The starting design is an 87-residue helical minibinder directed at a putative transcriptional repressor from Vitreoscilla.

Target sequence: MTTAINRAIEIAGSQAKLAKAIGKTKQTVHSYVKGYIQIAPSTALDIENVTGVSAADLVFEPLRKNRK

Starting binder: SEEFLEFEIKEDFSIEELEELLGRYISILGPEAAERYEGKKPELAEKLRKAQRKIVKHLAEDPKPSTKKLVKDFNELRKIYKELVSS

A model of the two together, with the target as the first chain:
Amino acid sequence: MTTAINRAIEIAGSQAKLAKAIGKTKQTVHSYVKGYIQIAPSTALDIENVTGVSAADLVFEPLRKNRK
Amino acid sequence: SEEFLEFEIKEDFSIEELEELLGRYISILGPEAAERYEGKKPELAEKLRKAQRKIVKHLAEDPKPSTKKLVKDFNELRKIYKELVSS
């Protein structure tokens, strides 16, 4: 299963194209893909507006926690 | 996971505590729950998706929303999920 951010990148065409569409840098989008930074809720809504990928998926998927 | 169904989210939780609960219970609150049931119970799955988006909209507010507002949102998600798994 592909992640929500990778689905958004696929729809936009590239990390650079998604970044431009949402007013971020390609480097920021790469950080989302790697999980280095969280996608802010307002940015997730912008991504949804551009790509149709659910903002809830973008925000909630990276919050997954494993408990031992 | 069923512990979330019995757990009461207190109005005095901080936003950080509510985000922690969201991460802990993502299997109940997240996209997989709505996706799991959308074929069998599409109306309830759509209600869950709308409730999830409402939380995202509230978290996107500037200034930051009150914890009371977010607690209400989390309790709405829990109510919809209870209906989803019990019906």

All structures here are modeled, and the effects on binding are estimates that no experiment has tested.

On binder helix 3, Val56 nestles among target Pro41, Leu45, Ala55, Ala56 and Val59. Binder Lys57 lies against target Leu45, binder Leu59 and Ala60 cover target Pro41, and binder Arg53 forms a salt bridge with target Glu48. Leu22 and Ile26 on binder helix 1 join Pro31 on helix 2 around target Phe60. Each round makes one or more swaps in the current lead, the best binder so far, and is judged against it.

## Round 1: positions 19, 26 and 27

Changing glutamate 19 to threonine, isoleucine 26 to valine and serine 27 to aspartate, all on helix 1, is predicted to be beneficial. Asp27 forms a salt bridge with target Arg64, where serine had no stable partner. The smaller Val26 still rests on target Phe60 and Arg64, and Thr19 grazes target Leu63. The new charge pair is a plausible cause, though no swap is isolated. All three carry forward.

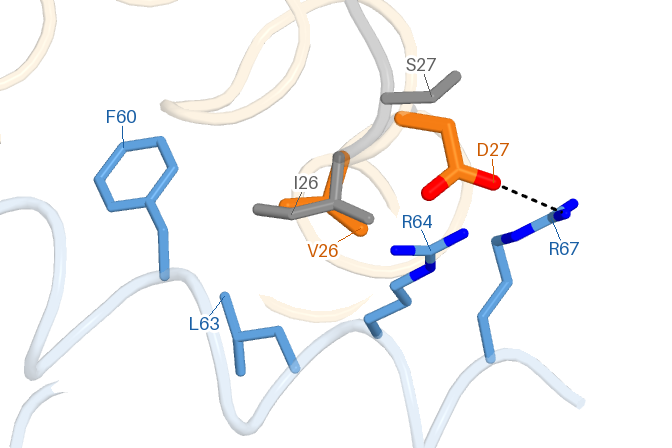
Isoleucine 26 to valine and serine 27 to aspartate near target Phe60 and Arg64, with old side chains gray, new ones orange and target residues blue. Only one of the repeated predictions is pictured each time, with dashes for its possible hydrogen bonds; the description keeps to bonds found in a majority of the models.

## Round 2: positions 22 and 53

Together, leucine 22 to lysine and arginine 53 to histidine are predicted to be deleterious. His53 offers target Glu48 a hydrogen bond in place of a salt bridge, while Lys22 brings a charge to nonpolar target Phe60 and Leu63. Either could be costly. Binder Arg49 gains a bridge to target Asp57, but binder Asp27 loses its own. Neither swap is kept.

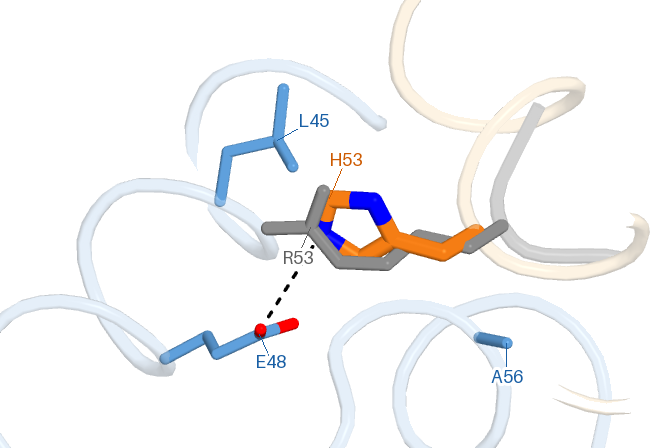
Arginine 53 to histidine, with target Leu45, Glu48 and Ala56.

## Round 3: position 51

Alanine 51 to threonine, on helix 3, is predicted to be beneficial and joins the current lead. Neither side chain has a lasting contact with the target, so the contacts leave this gain unexplained.

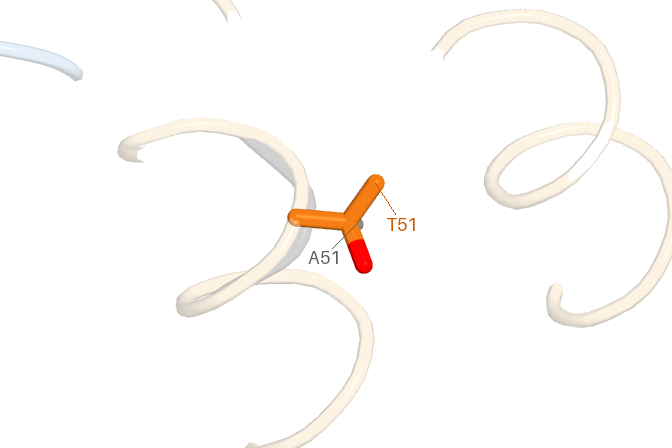
Alanine 51 to threonine, with no target residue near enough to show.

## Round 4: position 56

Valine 56 to methionine is predicted to be strongly deleterious. Valine's compact, branched side chain fits the hydrophobic pocket between target Pro41, Leu45 and Val59, whereas the variant cannot be placed reliably on the target. Methionine is also nonpolar, so its length or shape is the likelier problem. Val56 stays.

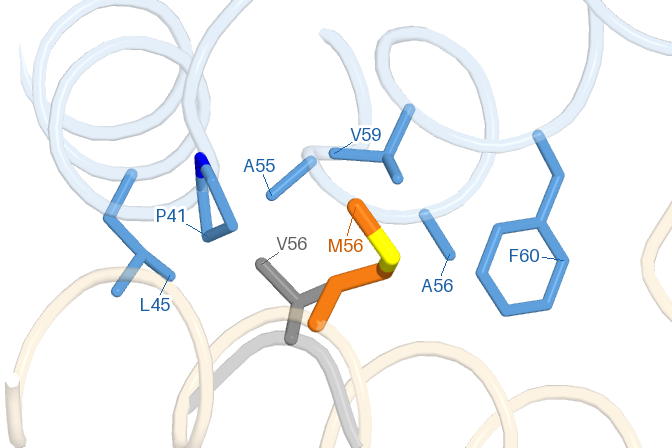
Valine 56 to methionine, overlaid on the earlier pose among target Pro41, Leu45 and Val59.

## Round 5: positions 22 and 27

The pairing of leucine 22 to valine with aspartate 27 to proline is predicted to be deleterious and is dropped. Position 22 has no consistent contact before or after. Pro27 gives up the salt bridge to target Arg64 and, lacking a backbone amide hydrogen, may also disturb helix 1. Its share of the loss cannot be separated from that of Val22.

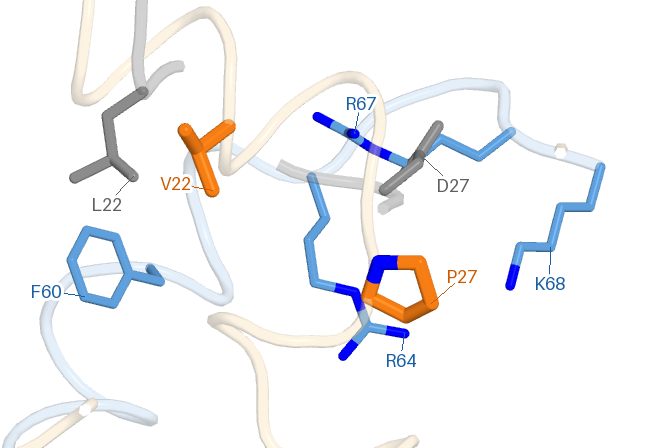
Aspartate 27 to proline and leucine 22 to valine, with target Phe60 and Arg64.

## Round 6: positions 19 and 57

Threonine 19 to isoleucine plus lysine 57 to arginine is predicted to be beneficial. Ile19 brushes target Leu63, a suitably nonpolar neighbor that Thr19 was no longer reliably reaching. Arg57 lies along target Leu45 as lysine did. Elsewhere, binder Glu20 gains a salt bridge to target Lys65, so the benefit may be partly indirect. Both swaps enter the current lead.

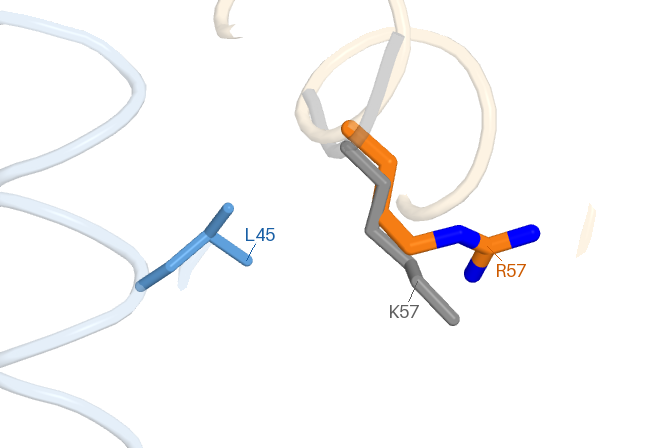
Lysine 57 to arginine beside target Leu45.

## Round 7: positions 22, 34 and 56

This round combines leucine 22 to phenylalanine, alanine 34 to leucine and valine 56 to methionine, and is predicted to be strongly deleterious. Met56 retains valine's neighbors, Phe22 presses on target Ala56 and Phe60, and Leu34 on helix 2 stays outside the interface. The binder shifts, however, and its Glu20 bridge breaks, suggesting that the added bulk fits only by displacement. None is kept.

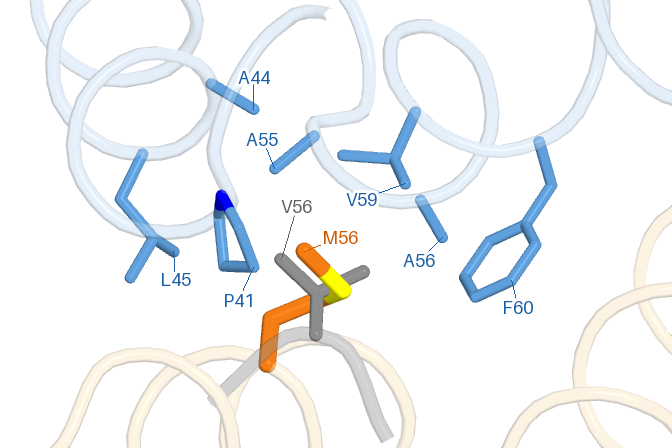
Valine 56 to methionine, with target Pro41, Ala44, Leu45 and Phe60.

## Round 8: positions 4, 12 and 56

A strongly deleterious effect is predicted for phenylalanine 4 to leucine, aspartate 12 to glycine and valine 56 to methionine. The first two lie in loops without stable target contacts. Met56 leaves target Leu45 for Phe60, and the shifted binder loses the bridges from its Glu20 and Glu32 to target Lys65 and Arg64, respectively. Methionine is the likely cause, given round 4. The current lead stands.

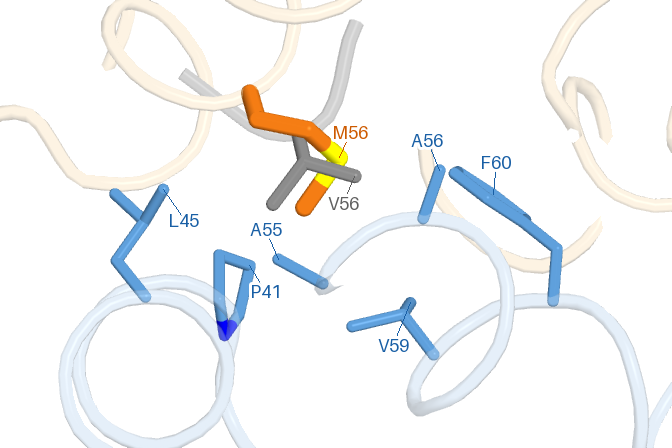
Valine 56 to methionine, with target Leu45, Val59 and Phe60.

## Round 9: position 22

On its own, leucine 22 to phenylalanine is predicted to be deleterious. Leucine only skims target Phe60 and Leu63, while the new ring settles against Phe60. Binder Pro31 and Gln52 lose their hold on that same target residue, and the binder's Glu20 bridge disappears. The ring seems to crowd out other partners, and Leu22 is retained.

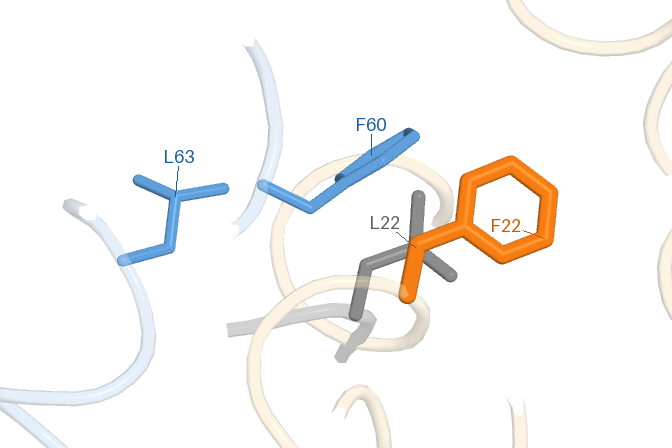
Leucine 22 to phenylalanine beside target Phe60 and Leu63.

## Round 10: positions 23 and 56

Glycine 23 to alanine with valine 56 to methionine is predicted to be strongly deleterious. On helix 1, Ala23 turns glycine's glancing contacts into packing against target Phe60 and Leu63. Met56 loses target Pro41, and as the binder moves, its Pro31 leaves target Asp57 and Phe60. The added packing apparently cannot make up for the altered seating, and both swaps are discarded.

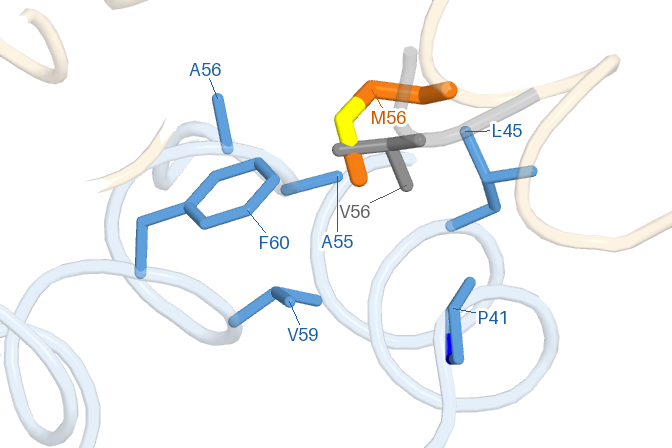
Valine 56 to methionine, with target Pro41, Leu45 and Phe60.

## Round 11: position 56

Tried alone in the current lead, valine 56 to methionine is again predicted to be strongly deleterious. Met56 touches all of valine's partners and reaches target Phe60 too. The pose changes: binder Leu22, Leu29 and Leu59 replace Pro31 and Gln52 on that ring, and the bridge to target Lys65 opens. This one swap suffices for a large loss, probably by overfilling the pocket, so valine remains.

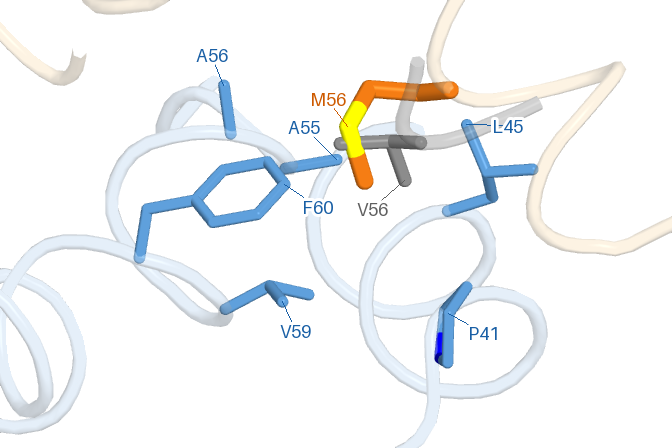
Valine 56 to methionine, with target Ala55, Ala56, Val59 and Phe60.

## Round 12: positions 21, 22 and 23

Swapping leucine 21 to isoleucine, leucine 22 to phenylalanine and glycine 23 to glutamate is predicted to be strongly deleterious. Ile21 remains off the interface, Phe22 meets target Phe60 as binder Val26 loses it, and Glu23 lies against nonpolar target Leu63. The loss exceeds that from Phe22 alone, perhaps because a large, charged residue suits position 23 poorly, though Ile21 may contribute. The set is dropped.

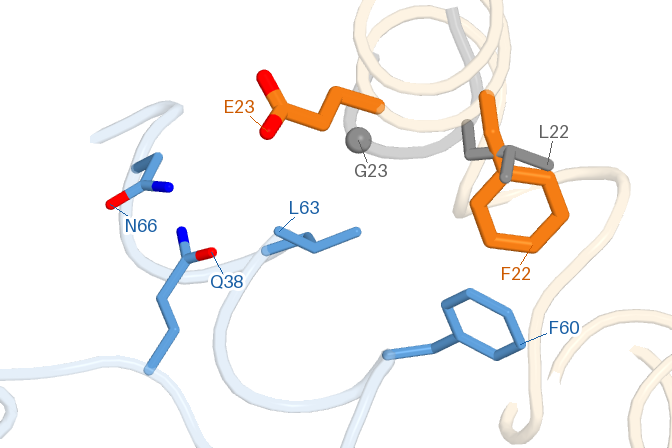
Glycine 23 to glutamate and leucine 22 to phenylalanine, with target Phe60 and Leu63.

## Round 13: positions 20 and 30

For glutamate 20 to aspartate with glycine 30 to isoleucine, the prediction is strongly deleterious. No dependable pose emerges, so any explanation is tentative. Aspartate may be too short to preserve the bridge to target Lys65, and isoleucine may strain the loop where glycine lightly touched target Phe60. Neither carries forward.

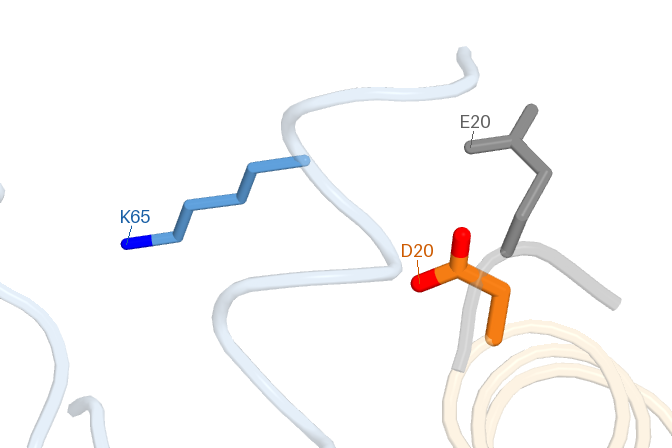
Glutamate 20 to aspartate, with target Lys65.

## Round 14: positions 20, 31 and 32

Glutamate 20 to isoleucine, proline 31 to leucine and glutamate 32 to arginine are jointly predicted to be strongly deleterious. The glutamates' bridges to target Lys65 and Arg64 vanish, leaving Ile20 just touching target Leu63 and Arg32 unpartnered. Leu31 trades target Phe60 for Glu61 in a shifted pose. Poorer charge matching and altered packing probably both matter, and the current lead is unchanged.

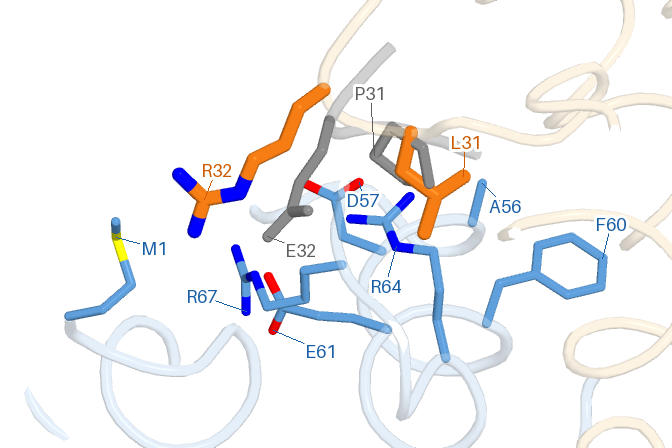
Proline 31 to leucine and glutamate 32 to arginine, with target Asp57, Phe60, Glu61 and Arg64.

## Round 15: positions 12, 25 and 56

Combining aspartate 12 to glycine, tyrosine 25 to phenylalanine and valine 56 to methionine is predicted to be strongly deleterious. Positions 12 and 25 have no regular target partner in either form. Met56 slips from target Pro41 and Leu45 toward Phe60, and the repositioned binder loses its Glu32 bridge, consistent with the misfit inferred earlier. All three are set aside.

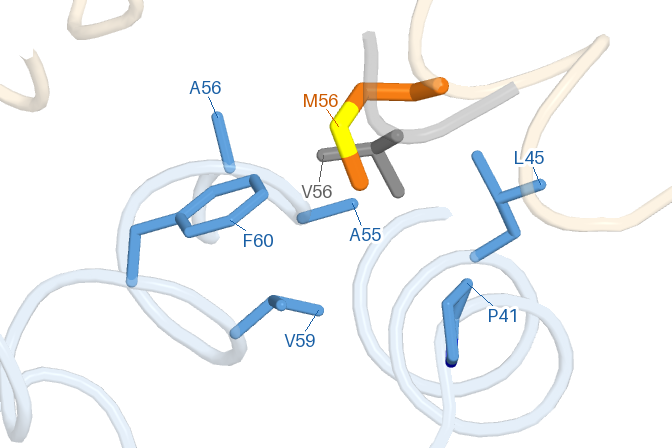
Valine 56 to methionine amid target Pro41, Leu45, Val59 and Phe60.

## Round 16: positions 21 and 39

Leucine 21 to isoleucine on helix 1, with glycine 39 to glutamate on helix 2, is predicted to be deleterious. Neither position engages the target before or after. Binder Leu22 settles onto target Phe60 and Leu63 while the bridge to target Lys65 is lost, hinting at an indirect effect that the contacts do not resolve. Neither swap is adopted.

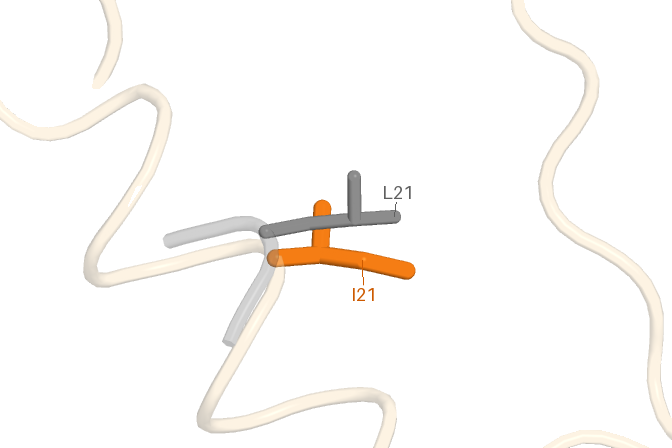
Leucine 21 to isoleucine, with no target residue close enough to draw.

## The final design and what the target favors

The best design comes from round 6 and is predicted to be a large improvement on the start. It carries Ile19, Val26, Asp27, Thr51 and Arg57.

Final binder: SEEFLEFEIKEDFSIEELIELLGRYVDILGPEAAERYEGKKPELAEKLRKTQRKIVRHLAEDPKPSTKKLVKDFNELRKIYKELVSS

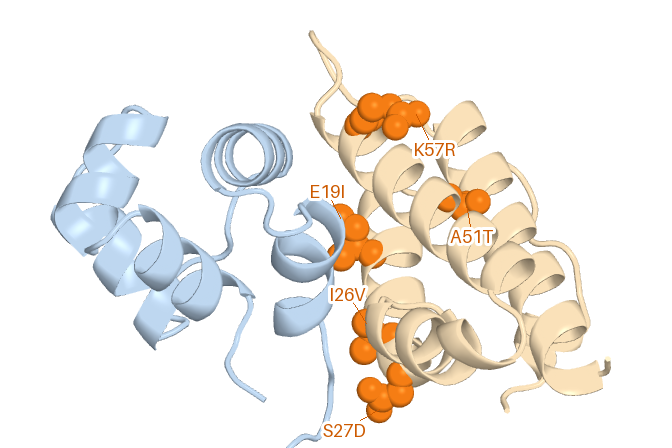
The final complex, with the target pale blue, the binder pale orange and side chains that differ from the start as orange spheres.

The predictions most clearly favor compact, nonpolar valine at binder position 56, in the pocket of target Pro41, Leu45, Ala55, Ala56 and Val59. Around it, the favored design keeps Leu59 and Ala60 over target Pro41, a long side chain at 57 along target Leu45, and positive Arg53 opposite target Glu48. Binder Val26, Pro31, Gln52 and Ile55 share target Phe60.

Acidic residues at binder positions 20, 27 and 32 appear to suit target Arg64 and Lys65, although that evidence comes from combined swaps. Threonine at 51 is favored without an evident contact.

The predictions argue against methionine at 56 and phenylalanine at 22 and, less certainly, against proline at 27 or replacing binder Gly23, Gly30 or Pro31. They favor preserving the binder's seating and salt bridges over adding bulk around target Phe60.